# Side-chain replacements in a minibinder for ribosomal protein bL17

The target is the bacterial large ribosomal subunit protein bL17.

Target sequence: MKHRQKIRKFGRRRNQRQALLKNLAAHLILKERITTTEEKAKEIRPFVEKLITKGKSAMTSREQSASGQDGSPPKADASPERASKGNGLAAVRYLTKYLPVKARQKLISQISPRYQKRNGGYARIIKLGPRRTDGAKMAIIELVE

Starting binder: HPSPLDRLYSLANAVMAGKVENLEEAREYLRELAEEAIREGLADDDDIEDMIIVATIVDEKLQ

A model of the two together, with the target as the first chain:
């Protein structure tokens, strides 16, 4: 079972598999520790880490652009900085596309803040070995503290 | 008509989303759908892996 052998090109089937992948990622975000296969853990780890990184950017988008708060006179300096606001909005749109409300809220408010000082490496995989029934390699994927 | 495999994914995703109240019944129905999909040659290796994952999660929820 190490190579793709079947040729099944159904768009509906791909959408159903993608829905399962999204639900697995949401499940990990909500439970912070799940049991799955080793291959699926390797597949979802980079996806969940990307979601966490987007959650860090989404936190930035919630900051208001408080103009005039300091009272300092504006000088004819460089161009206005709009890039950071655009990144945060795009991050929220991305998270909305991939996560249901409860998982998205937890990610932005609880999980991503934990990792503000870390760049990557937010999840780890613990190999459990093959299970007895069919030899499937099982693993735990969990968020790092 | 949805195939057994299509119904399996629909039920699995509903279970994962917390939209199923009777998990014991869902586990049995998922098993039946998985067996039927395999018997009909509808499931590839990726589908079988997904069946394993869903069964594992459902079993954990029932413990």
């Amino acid at each position: 079972m190490k190579h793709r052998q079947k040729i099944r090109k159904f768009g509906r089937r791909r959408n159903q598999r993608q829905a399962l992948l999204k639900n697995l990622a949401a499940h990990l975000i909500l439970k912070e520790r799940i049991t799955t296969t080793e291959e699926k853990a390797k597949e979802i780890r980079p996806f969940v880490e990307k979601l966490i990184t987007k959650g860090k950017s989404a936190m930035t988008s919630r900051e208001q652009s408080a103009s005039g708060q300091d009272g300092s006179p504006p000088k004819a300096d460089a161009s206005p900085e709009r890039a950071s606001k655009g990144n945060g909005l795009a991050a929220v749109r991305y998270l909305t596309k991939y996560l249901p409300v409860k998982a998205r809220q937890k990610l932005i408010s609880q999980i991503s803040p934990r990792y503000q000082k870390r760049n990557g490496g937010y999840a780890r995989i613990i190999k459990l070995g093959p299970r007895r029934t069919d030899g499937a390699k099982m693993a735990i994927i969990e968020l790092v503290e | 008509h949805p195939s057994p495999l299509d119904r399996l994914y629909s039920l699995a995703n509903a279970v994962m989303a917390g939209k199923v109240e009777n998990l014991e019944e869902a586990r049995e129905y998922l098993r039946e759908l998985a067996e039927e999909a395999i018997r009909e040659g509808l499931a590839d290796d990726d589908d079988i892996e997904d069946m394993i994952i869903v069964a594992t999660i459902v079993d954990e929820k029932l413990q």

All structures and binding outcomes here are computed predictions, not measurements.

Trial 1. E49→I replaces a glutamate in the binder's third helix that rests against target T37 and hydrogen-bonds to both T37 and the K40 backbone. The predicted outcome is a greatly destabilized complex, so the starting binder remains the working design. The variant has no reliable pose, but a hydrophobic side chain probably suits this polar spot poorly.

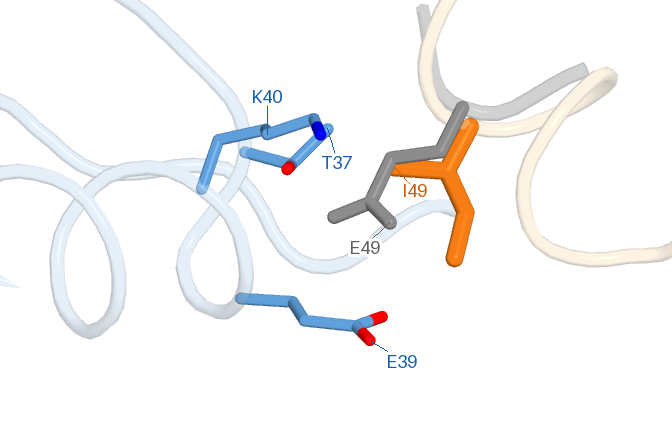
E49→I, with the old side chain in gray, the new one in orange and target T37, E39 and K40 in blue. Only one of the repeated predictions is pictured each time, with dashes for its possible hydrogen bonds; only those that persist from model to model count as bonds in the text.

Trial 2. D50→Y changes the next binder residue, which lies against target L20 and forms a salt bridge with K40. The replacement is predicted to compromise affinity severely and is dropped. No dependable binding arrangement emerges, plausibly because tyrosine cannot supply the negative charge that pairs with the lysine.

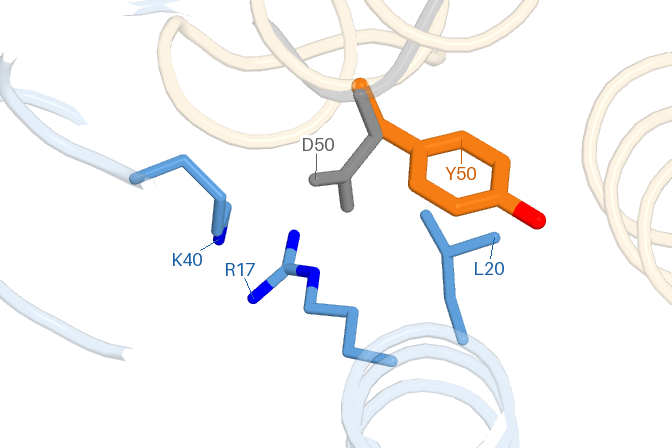
D50→Y laid onto the earlier design's pose, with target R17, L20 and K40.

Trial 3. I52→E puts an acid where the binder's third helix touches target M138. With this replacement, the binder is expected to bind less tightly, so I52 stays. The new contacts are uncertain, though a charged group is likely a poor partner for the nonpolar methionine.

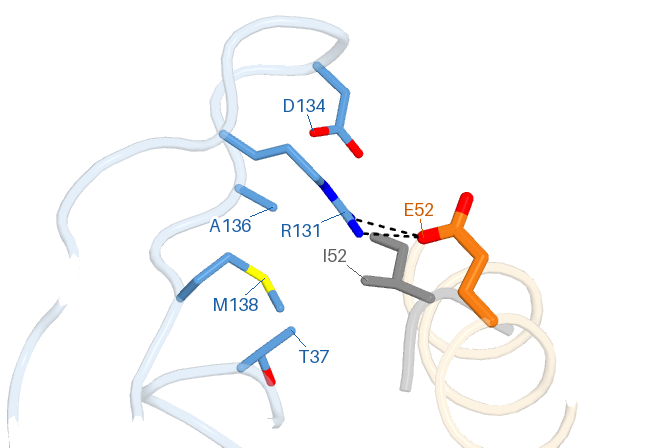
I52→E with target T37, R131, D134, A136 and M138.

Trial 4. E49→D shortens the binder glutamate that contacts target T37 and the K40 backbone. The result is a stronger predicted hit and becomes the working design. D49 still touches T37 but makes neither hydrogen bond. Elsewhere, binder D46 gains a salt bridge to target R17, while binder I53 and E60 lose contact with target T37 and T35, respectively. Acidity at position 49 may matter more than its original hydrogen bonds.

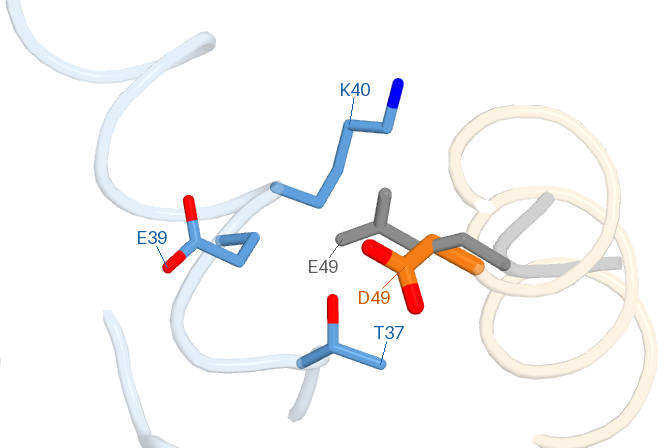
E49→D with target T37, E39 and K40.

Trial 5. N13→K alters a first-helix asparagine that nestles against target A19 and L20 and hydrogen-bonds to N23 and the backbones of Q16 and L20. This binder is predicted to bind far less avidly than the working design and is set aside. Its pose is unresolved, but a long, charged lysine probably cannot reproduce the short amide's bonding network.

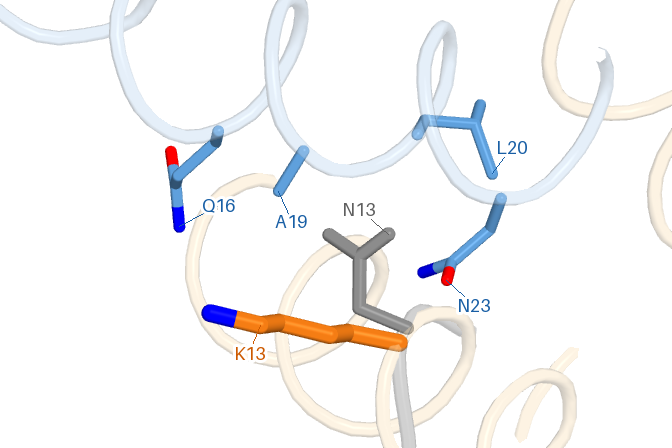
N13→K laid onto the earlier design's pose, with target Q16, A19, L20 and N23.

Trial 6. N13→W places a large aromatic at the same binder position, among target Q16, A19, L20 and N23. Computed association is strongly disfavored relative to the working design, which keeps N13. No trustworthy pose results. Tryptophan is likely too bulky for a site so close to the target's backbone.

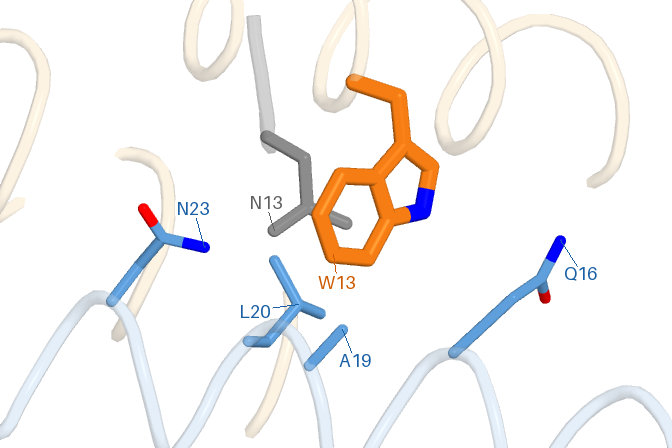
N13→W with target Q16, A19, L20 and N23.

Trial 7. K61→M replaces a lysine near the binder's C-terminus that has no consistent target contact. The modelled complex is about as stable as before, and K61 stays. Methionine leans on target H27 and binder I53 regains target T37, but binder D49 now sits near the target's acidic E39 and D134. Added packing and repulsion may cancel, or both may be minor.

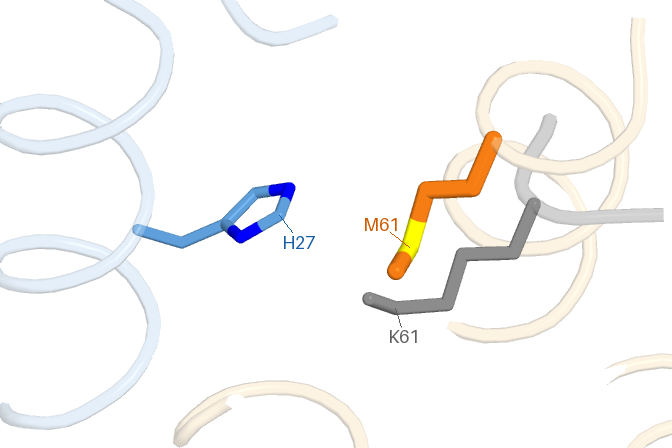
K61→M with target H27.

Trial 8. N13→Y exchanges the binder amide that bonds to target Q16, L20 and N23 for a phenol ring. The replacement sharply compromises predicted affinity and is not kept. The binder cannot be placed with confidence. Tyrosine can form hydrogen bonds, but its hydroxyl probably lies too far out to substitute for asparagine.

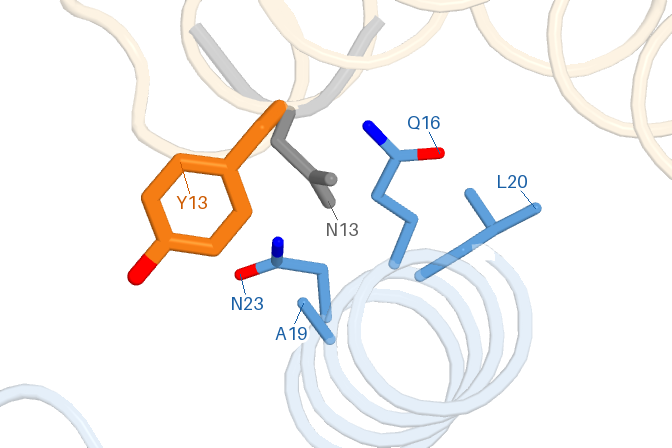
N13→Y with target Q16, A19, L20 and N23.

Trial 9. I48→K adds a positive charge at a third-helix position with no lasting target contact. With it, the binder is expected to bind much more tightly, and K48 joins the working design. The lysine makes no regular contact either, but binder D46 gains a salt bridge to target K40 while approaching the like-charged E43. The benefit may be indirect, as these contacts do not explain its size.

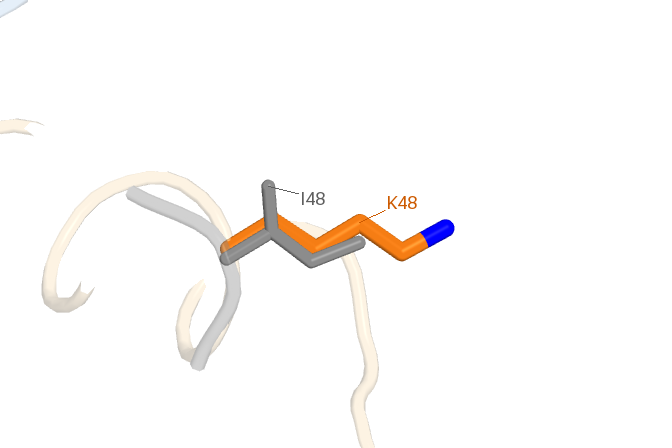
I48→K, with no target residue close enough to be drawn.

Trial 10. D50→I removes the binder aspartate that touches target L20 and pairs with K40. This is a far weaker predicted hit than the working design and is discarded. Isoleucine fits against target R17, L20 and K40, but the salt bridge disappears, and binder Y9 loses its contact with L20. Together with the tyrosine result, this suggests that packing cannot replace the charge here.

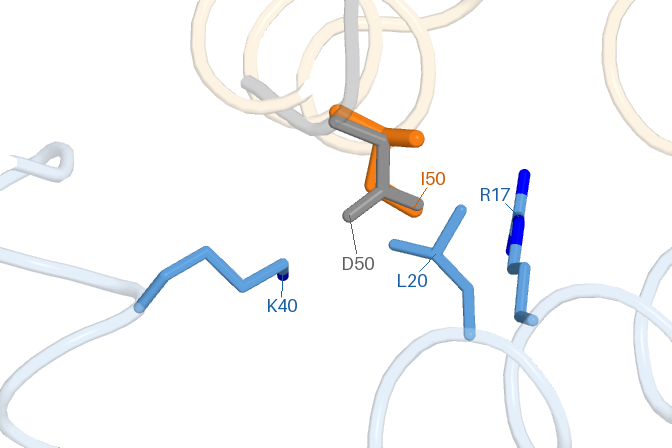
D50→I with target R17, L20 and K40.

Trial 11. L5→F enlarges a first-helix leucine that rests on target R13. The binder is expected to bind far less avidly than the working design, so L5 remains. Phenylalanine still touches R13, while binder M16 loses contact with target L24. The ring might shift the helix, but the contacts alone do not account for so large a loss.

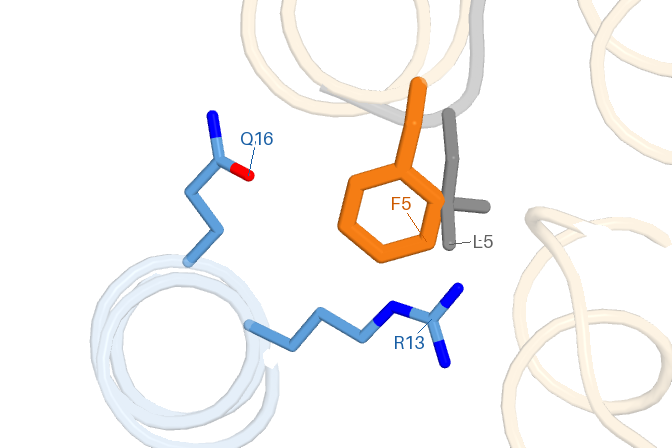
L5→F with target R13 and Q16.

Trial 12. I53→T puts a smaller, polar residue where the binder's third helix meets target L24, T36 and K40. Predicted association is favored over the working design, and T53 is carried forward. Threonine keeps the packing against L24 and T36 and adds hydrogen bonds to T36 and the backbone of target T37. These likely outweigh losing its own contact with K40 and that of binder M16 with L24.

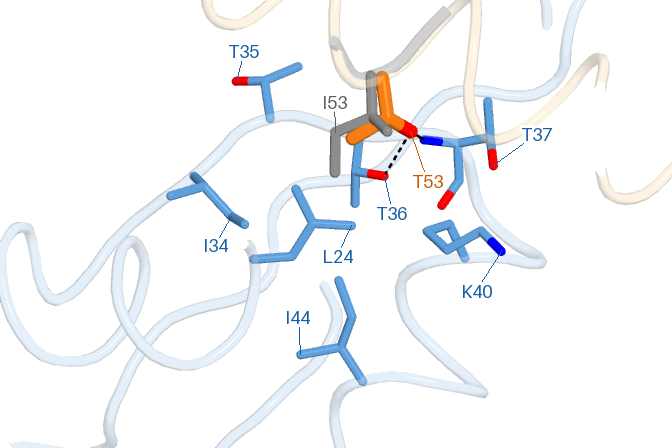
I53→T with nearby target residues, including L24, T36, T37 and K40.

Trial 13. K61→A trims the binder lysine, which now just grazes target H27. The predicted outcome is an essentially unchanged complex, and the working design keeps K61. Alanine has no persistent target contact, suggesting that the lysine's light touch contributes little.

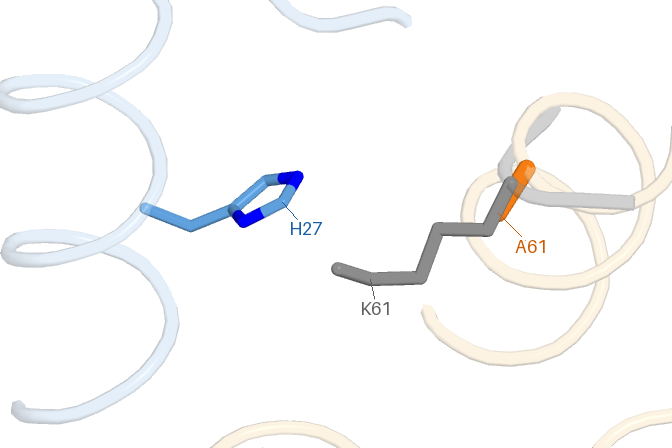
K61→A with target H27.

Trial 14. K61→N puts a short amide at the same binder position beside target H27. The replacement compromises predicted affinity and is dropped. Asparagine only brushes target H27 and K31. Farther away, binder Y9 loses target L20, and binder D46 is no longer paired with target K40 or close to E43. Since methionine and alanine are tolerated, asparagine's weaker preference for helices may be responsible.

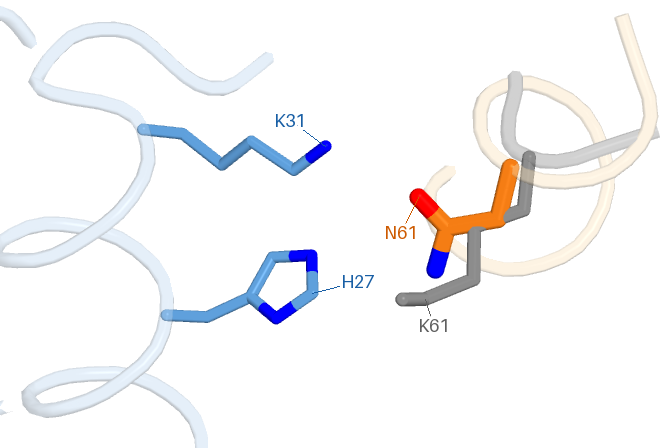
K61→N with target H27 and K31.

Trial 15. D44→N neutralizes a binder loop residue that forms a salt bridge with target R17. With asparagine, the binder is expected to bind about as tightly, and D44 is retained. N44 makes only glancing contact with R17. The bridge may be dispensable because binder D47 can also pair with that arginine.

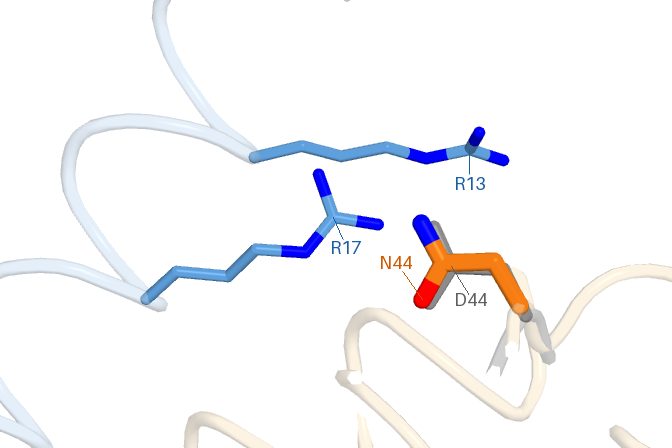
D44→N with target R13 and R17.

Trial 16. Y9→W enlarges a first-helix aromatic that lies across target Q16, R17 and L20. The variant is a weaker predicted hit than the working design and is not adopted. Tryptophan keeps Q16 and R17 but trades L20 for target R13, suggesting that the hydrophobic leucine is the more useful partner.

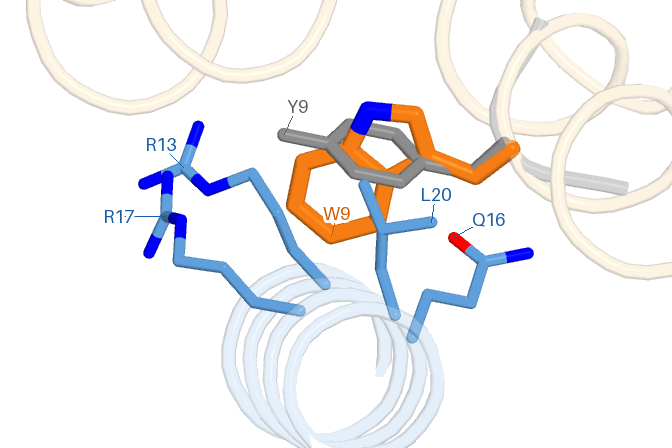
Y9→W with target R13, Q16, R17 and L20.

Trial 17. T53→D introduces a charge where the binder touches target L24 and hydrogen-bonds to T36 and the T37 backbone. It is predicted to bind far less avidly, so T53 stays. Aspartate bonds to T36 and pairs with target K40 but loses the packing and the backbone bond. Binder D46 gives up K40 and nears target E39 instead of E43, and binder I52 loses T37. A new bridge from binder D49 to target R131 apparently cannot offset placing a charge in this partly nonpolar site.

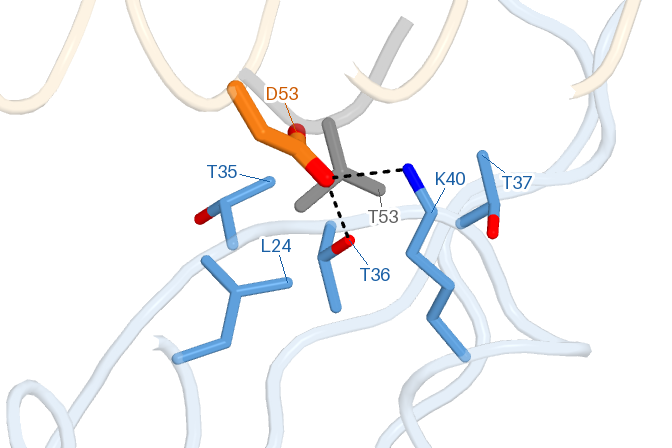
T53→D with target L24, T35, T36, T37 and K40.

Trial 18. E60→Y replaces a third-helix glutamate that hydrogen-bonds to target T35 in the working design. Computed association is disfavored, and E60 is kept. Tyrosine finds no regular partner on the target, so the lost hydrogen bond is a plausible cause.

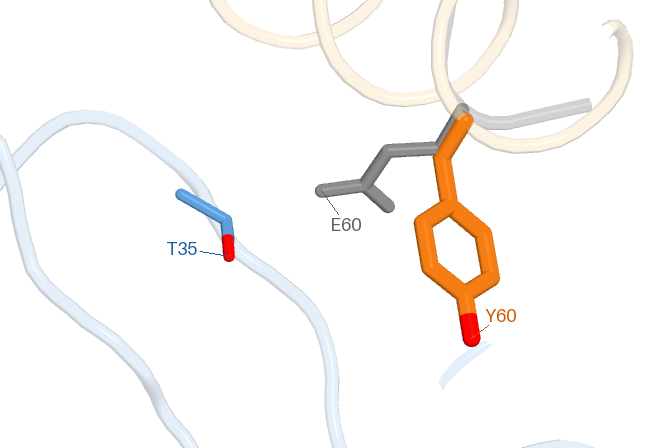
E60→Y with target T35.

The best design overall carries I48→K + E49→D + I53→T and is predicted to bind far more tightly than the start.

Final binder: HPSPLDRLYSLANAVMAGKVENLEEAREYLRELAEEAIREGLADDDDKDDMITVATIVDEKLQ

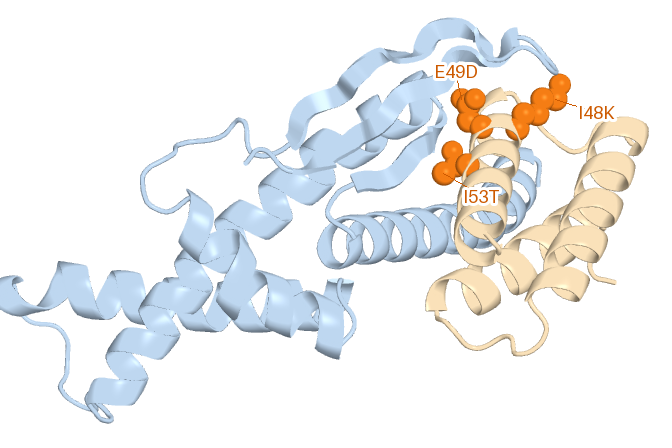
The final complex, with the target in pale blue, the binder in pale orange and side chains that differ from the start as orange spheres.

Against bL17, the predictions favor a binder whose first helix fits closely along the target's R13 to N23 stretch. That means leucine at binder position 5, tyrosine at 9 and a compact, hydrogen-bonding asparagine at 13. Every larger side chain tried at these positions fares worse.

On the third helix, they favor a short acid at 49, an aspartate at 50 to pair with target K40, a hydrophobic residue at 52 against target M138, and glutamate at 60 to reach target T35. Position 53 does best with threonine, which both packs and hydrogen-bonds along the target's T36 and T37 strand. Lysine is strongly preferred to isoleucine at 48, despite making no steady contact.

Binder position 44 tolerates asparagine, and 61 accepts methionine or alanine but fares worse with asparagine. The main things to avoid are extra bulk on the first helix's contact face, hydrophobic or aromatic residues in place of the acids at 49, 50 and 60, and negative charge at 52 or 53.